Fitting a minibinder to a Bacillaceae thioredoxin

The surface this binder covers has two parts: a helical stretch of the target with small and hydrophobic side chains, and a neighboring loop that offers a phenylalanine between an arginine and glutamines. The target is a thioredoxin from Bacillaceae, and the 74-residue minibinder meets it mainly with its second and third helices.

Target sequence: MIEFSTLDEIEQVIHSQPLVLVYISRENCSVCHALLPQVECILEDFKEVTGIFLSADKLPEAASRFEVLTAPAVLLYADGKEKWRGARFIQQMELRHQLTQWTNALK

Starting binder: SDEEEMERILEEFISRMRELVEELGFDDEELEDFIDQFERFMREVIPYMSREEFYDILGDFTQELYELFEELRQ

A model of the two together, with the target as the first chain:
């Protein structure tokens, strides 16, 4: 996944790429650290999807912009619009299901 | 293996959490769903976490379940 320095850069990617996954993490988050490698592994099977990593500690305005209450959060954008999100105890099978649905929908 | 032991500990932990919810007299779907979501998540990530992370997350969940219980009580 790619980490950007500003919210504006993240917004440009969301609106310029057909499918974008945004992984929102925090420091001192064991759940975030446990889930992150699983999301990266899943994305290897979905090369059409642009993966973005951000830390809400490094980009505090991201929590308000994306309306994120807990970490980790995974947001899926298609054509610049949010289509799905998961938070906290995110199920890998559900994430794979969503990525499958939206990669197929863009064909 | 460490994975098998963590899975066994998880099963015991989840069983204890469900018993606690029942003993408190809360037959609440939201509490049950929260426990179920946690169990499914943990089973997926156990192969990739350290023991320290495992116990940290169990502690976090215990606190989060208590907070949800307190919210539902008012």
């Amino acid at each position: 996944m790619i980490e950007f320095s500003t919210l504006d850069e993240i917004e440009q990617v969301i609106h310029s790429q057909p499918l974008v996954l945004v992984y929102i993490s925090r420091e001192n988050c064991s759940v975030c650290h446990a889930l992150l490698p699983q999301v990266e592994c899943i994305l290897e099977d979905f090369k059409e999807v642009t993966g973005i990593f951000l830390s809400a500690d490094k980009l505090p305005e991201a929590a308000s912009r994306f309306e994120v209450l807990t970490a980790p959060a995974v947001l899926l954008y298609a054509d610049g619009k949010e289509k799905w999100r998961g938070a906290r105890f995110i199920q890998q099978m559900e994430l794979r299901h969503q990525l499958t649905q939206w990669t197929n929908a863009l064909k | 293996s460490d994975e098998e032991e963590m899975e066994r500990i998880l099963e015991e932990f989840i069983s204890r959490m469900r018993e606690l919810v029942e003993e408190l007299g809360f037959d609440d779907e939201e509490l049950e769903d929260f426990i179920d979501q946690f169990e499914r998540f943990m089973r997926e990530v156990i192969p990739y976490m350290s023991r320290e992370e495992f116990y940290d997350i169990l502690g976090d969940f215990t606190q989060e379940l208590y907070e949800l219980f307190e919210e539902l009580r008012q």

All structures and binding effects here are computed predictions, not laboratory measurements. Each round changes the parent, the best design so far.

Round 1 swaps L to F at position 10, in the binder's first helix, where leucine has no steady target contact. The result is expected to be a stronger binder and becomes the parent. F10 makes no steady contact either, so the interface does not explain the gain.

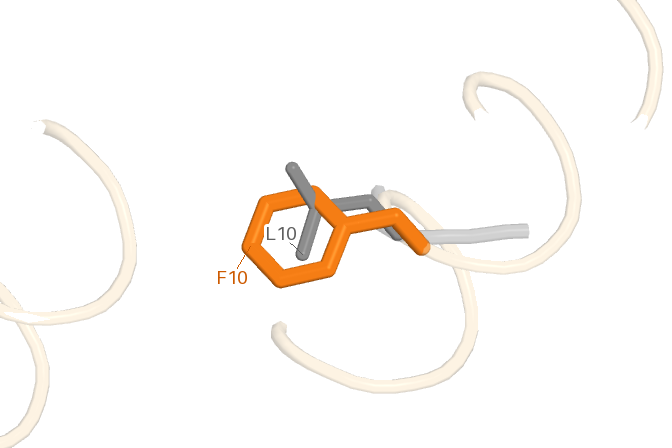
L to F at position 10, with no target residue close enough to draw; close-ups show old side chains in gray, new ones in orange and target residues in blue. Each close-up shows one of several predicted models, with close polar atoms joined by dashes; the text goes by what most predictions agree on, which may be fewer bonds.

Round 2 tries Y to N at position 48, a binder loop residue resting against target Q38. This is a large predicted loss. Asparagine hardly reaches Q38, and binder contacts with target V31 and R88 also go. In this parent, the shorter side chain seems unable to replace the ring's packing.

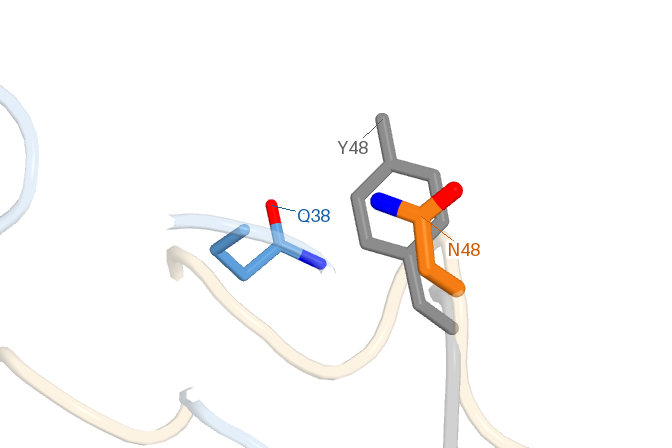
Y to N at position 48, with target Q38.

Round 3 changes D to A at position 56, in helix 3, where aspartate hydrogen-bonds to target S30. The swap is predicted to destabilize the complex. Alanine cannot make that bond. Binder D60 picks up S30 but loses its salt bridge to target R88, so the cost may extend beyond one bond.

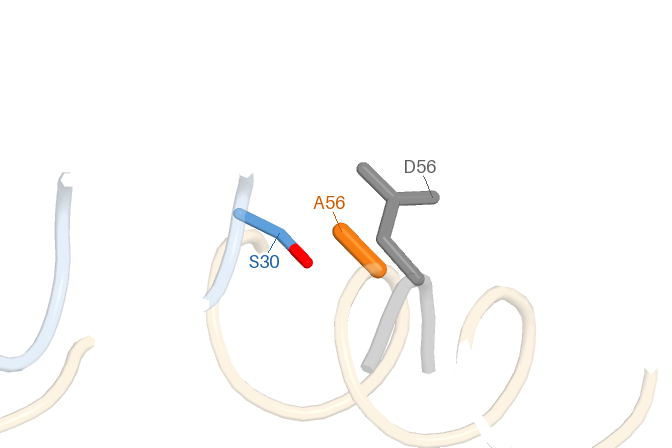
D to A at position 56, with target S30.

Round 4 is E to L at position 44, in helix 2. The glutamate lies against target Q92 and hydrogen-bonds to its backbone. The variant is expected to be a much weaker binder. It cannot be placed reliably on the target, but leucine's inability to accept a hydrogen bond is a plausible cause.

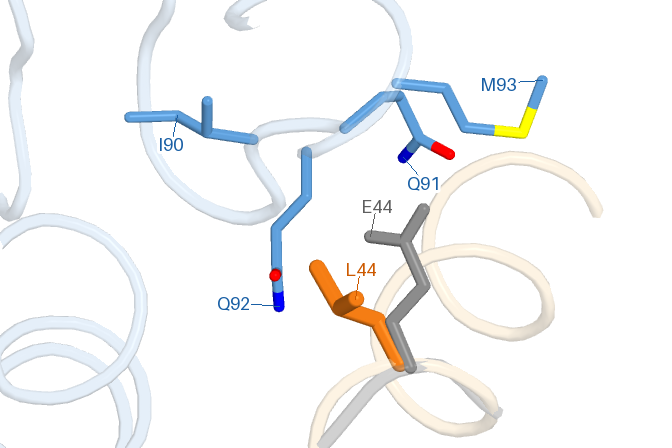
E to L at position 44, laid onto the parent's pose, with target I90, Q91, Q92 and M93.

Round 5 swaps I to S at position 57, where helix 3 covers target S30 and V31. A large loss is predicted. Serine only grazes both, probably being too small and polar to bury the valine.

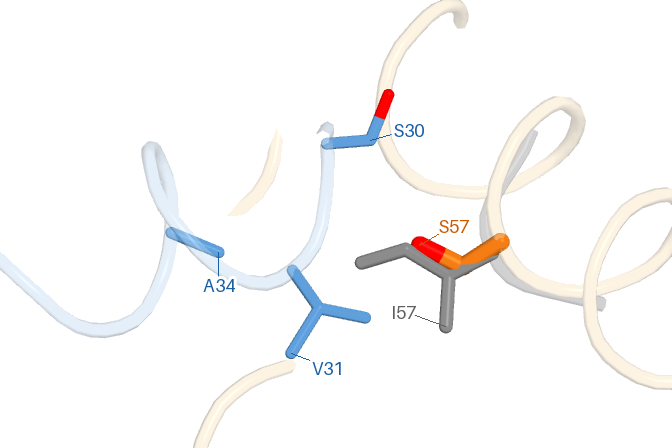
I to S at position 57, with target S30, V31 and A34.

Round 6 makes the swap D to Q at position 60, the helix 3 residue salt-bridged to target R88. This is expected to be a weaker binder. Glutamine still hydrogen-bonds to R88, which suggests that the negative charge adds something a neutral partner cannot.

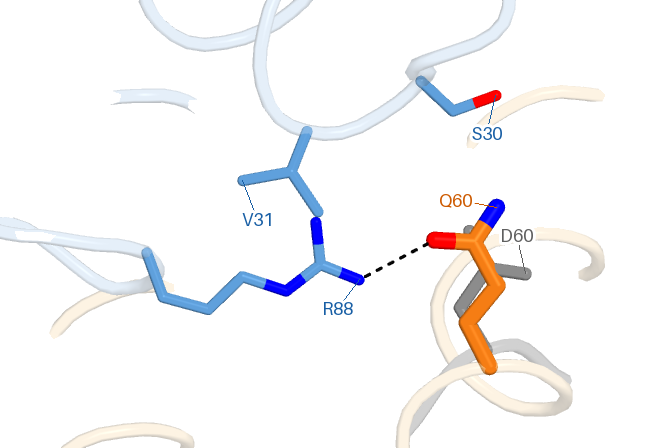
D to Q at position 60, with target S30, V31 and R88.

Round 7 revisits that salt-bridging residue with D to W at position 60. The swap is predicted to destabilize the complex severely. No trustworthy pose emerges, though losing the charge while adding a bulky ring could account for the result.

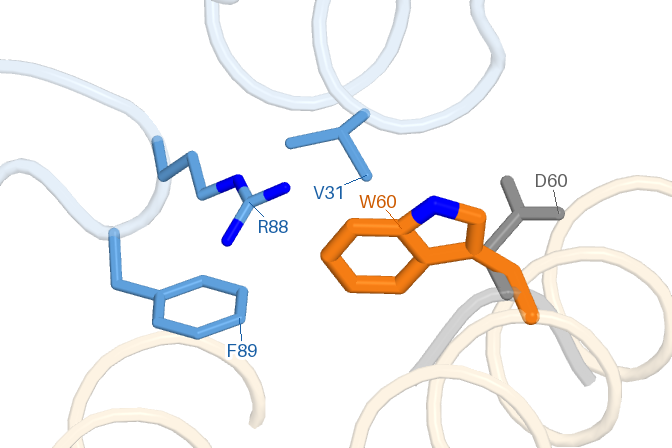
D to W at position 60, with target V31, R88 and F89.

Round 8 tries V to M at position 45, in helix 2, where valine only brushes target A34, Q38 and Q92. This is predicted to stabilize the complex, and the variant becomes the parent. Methionine settles against target A34, L35 and Q38, its longer, flexible chain apparently filling space that valine leaves open. Nearby contacts shift too: binder R40 and E44 now lean on target Q91, and binder D60 takes over the bond to target S30 from D56.

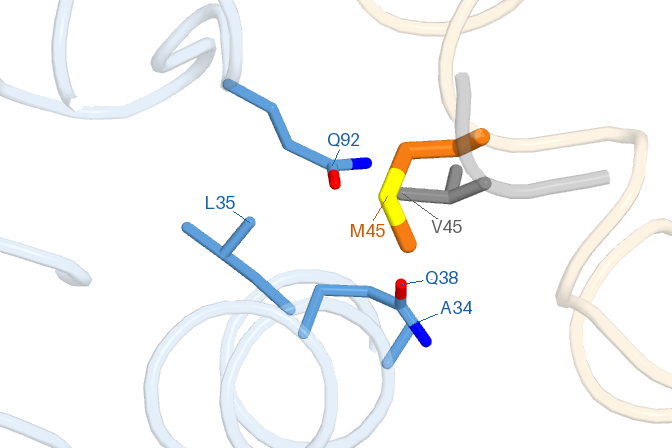
V to M at position 45, with target A34, L35, Q38 and Q92.

Round 9 changes F to S at position 38, one of the helix 2 rings touching target F89. The variant is expected to be a far weaker binder. Serine still contacts F89, but presumably offers it too little nonpolar surface.

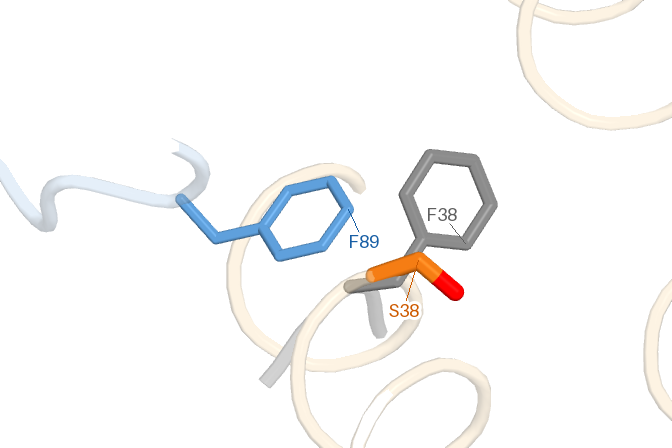
F to S at position 38, with target F89.

Round 10 is F to P at position 41, where helix 2 bridges target V31 and F89. The predicted loss is large. Proline touches target F89, I90 and Q91 but gives up V31, and binder F34 and Q37 lose contact with F89. Removing the ring and straining the helix with proline probably both contribute.

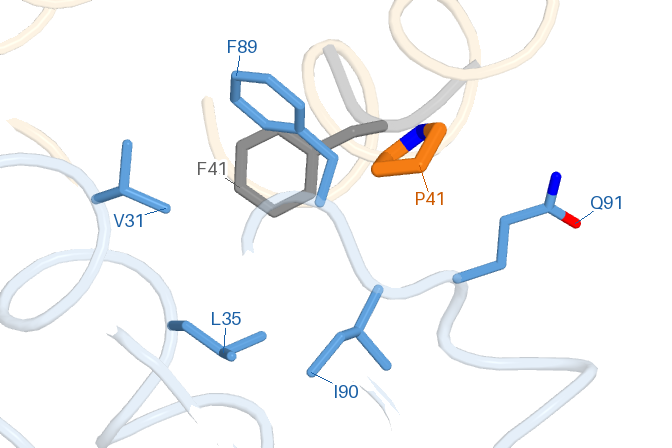
F to P at position 41, with target V31, L35, F89, I90 and Q91.

Round 11 swaps F to W at position 38, again beside target F89. It is predicted to destabilize the complex greatly. Tryptophan keeps the F89 contact, so the contacts leave this unexplained; the larger ring may simply fit poorly.

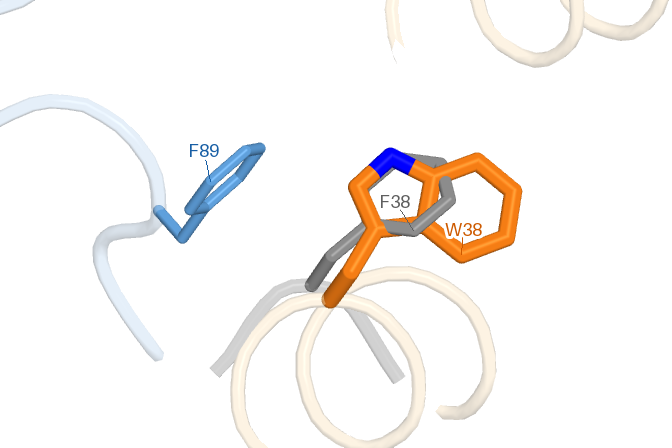
F to W at position 38, with target F89.

Round 12 tries F to L at position 41, the ring spanning target V31 and F89. This is expected to be a much weaker binder. Leucine holds F89 but misses V31, as proline does. Even a helix-friendly hydrophobic residue seems insufficient unless it reaches both.

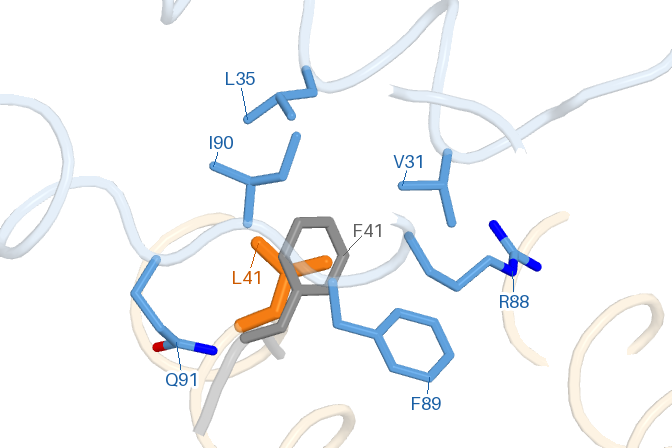
F to L at position 41, with target V31, L35, R88, F89, I90 and Q91.

Round 13 changes E to H at position 44. In the current parent, this glutamate sits against target Q91 and Q92 and hydrogen-bonds to the backbone of Q92 and M93. The outcome is a predicted loss. Histidine just skims M93 and makes neither bond, suggesting that the site needs glutamate's reach and carboxylate rather than polarity alone.

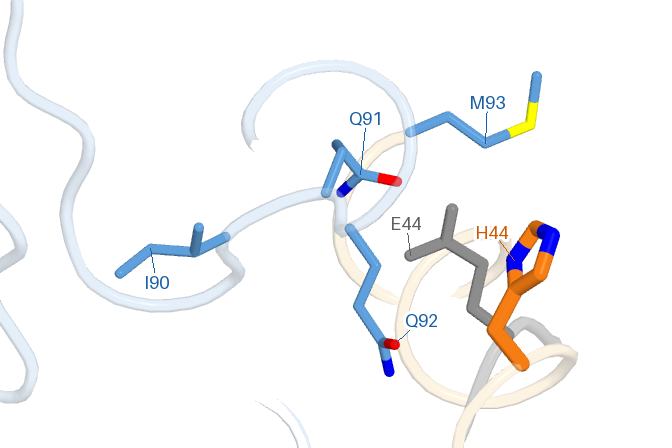
E to H at position 44, with target I90, Q91, Q92 and M93.

Round 14 is F to L at position 38, next to target F89. The swap is predicted to destabilize the complex sharply. Leucine also keeps the contact. With polar, aliphatic and larger aromatic replacements all faring badly, phenylalanine's particular shape appears to matter, possibly for the binder's own core as well.

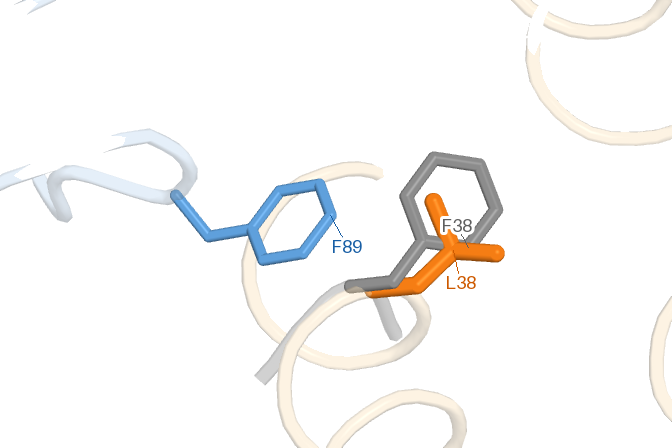
F to L at position 38, with target F89.

Round 15 swaps E to Y at position 64, a helix 3 residue salt-bridged to target R88. A weaker binder is expected. Tyrosine lies against R88 and hydrogen-bonds to it, but this apparently does not make up for the lost charge pairing.

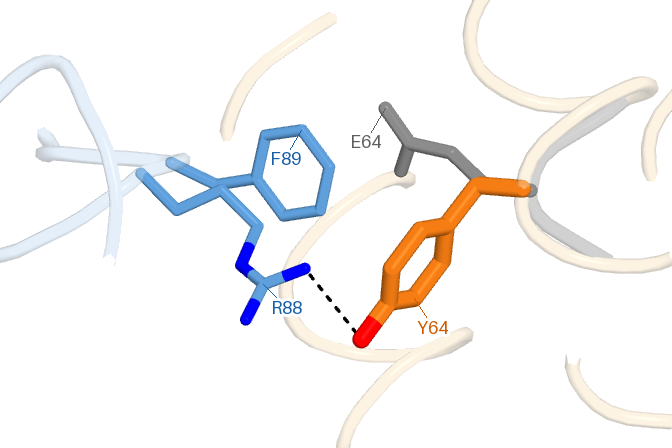
E to Y at position 64, with target R88 and F89.

Round 16 tries Y to F at position 48, the loop ring on target Q38. Predicted binding is essentially unchanged, and the parent stays. Phenylalanine keeps the contact, so the hydroxyl seems dispensable.

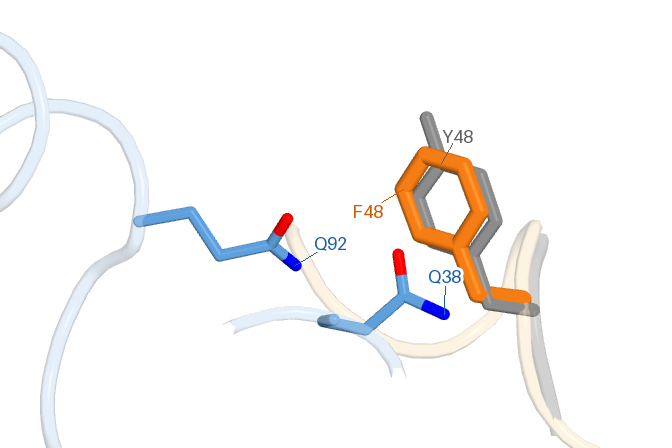
Y to F at position 48, with target Q38 and Q92.

Round 17 combines R to D at position 40, D to T at position 56 and F to Y at position 61. In the parent, R40 rests on target Q91, D56 only grazes target S30, and F61 meets target F89. Together the swaps give a predicted loss. D40 scarcely reaches Q91, T56 remains marginal, and Y61 keeps F89. Reduced Q91 packing or a hydroxyl in a nonpolar cluster could be responsible, but no swap can be singled out.

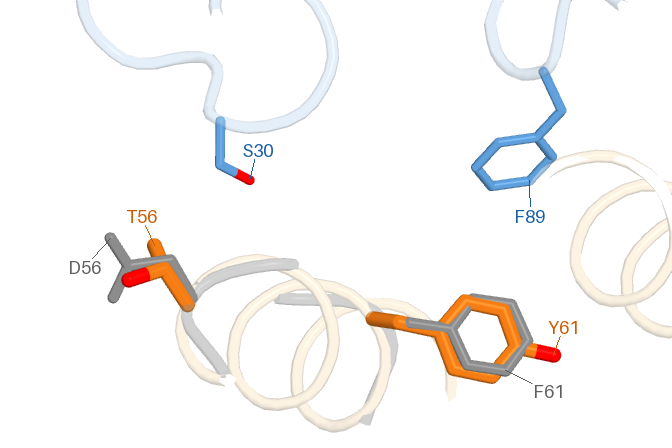
F to Y at position 61 and D to T at position 56, with target S30 and F89.

Round 18 combines F to L at position 34, Q to E at position 37 and Y to N at position 48. The first two old residues touch target F89 from helix 2, and the tyrosine touches target Q38. The combination is expected to be a stronger binder and becomes the parent. L34 and E37 keep the F89 contacts, while binder N48 and M45 each touch target Q38 and gain a hydrogen bond to it involving backbone. Those bonds may help, but the credit belongs to the set. N48 alone was a large predicted loss in round 2, before M45 arrived, so its effect may depend on its neighbors.

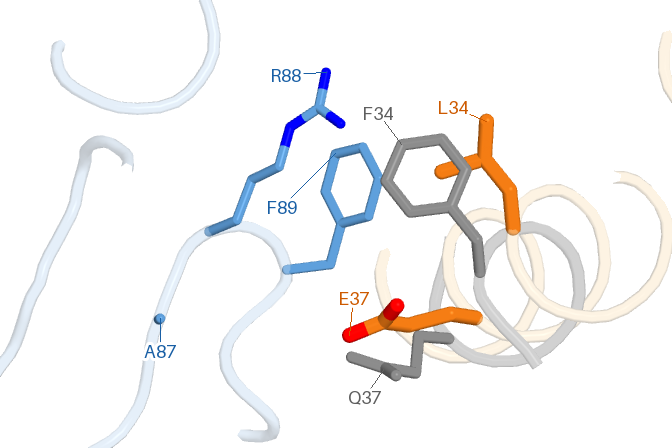
Q to E at position 37 and F to L at position 34, with target A87, R88 and F89.

That design is the best overall. It carries F10, L34, E37, M45 and N48, has a confidently modelled interface, and is expected to be a much stronger binder than the start.

Final binder: SDEEEMERIFEEFISRMRELVEELGFDDEELEDLIDEFERFMREMIPNMSREEFYDILGDFTQELYELFEELRQ

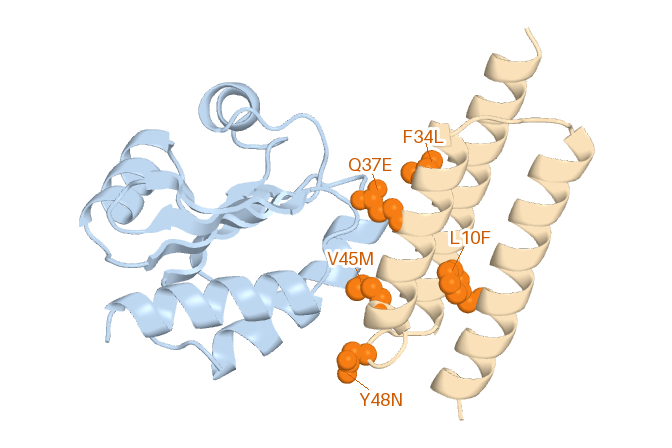
The final complex, with the target in pale blue, the binder in pale orange and side chains that differ from the start as orange spheres.

The predictions favor a hydrophobic center with well-placed acids around it. Target F89 is enclosed by binder positions 34, 37, 38, 41 and 61, with phenylalanine strongly preferred at 38 and at 41, where it also reaches target V31. Binder I57 covers target S30 and V31, and a long nonpolar side chain such as methionine at 45 reaches target A34, L35 and Q38. Around the edge, the models favor binder E44 for the backbone of target Q92 and M93, and binder D60 and E64 near target S30 and R88. Position 48 accepts tyrosine or phenylalanine, while asparagine is favored only alongside other changes. The swaps to avoid shrink the central hydrophobic residues, enlarge position 38, put proline at 41, or trade those acids for neutral side chains, even ones that can still hydrogen-bond.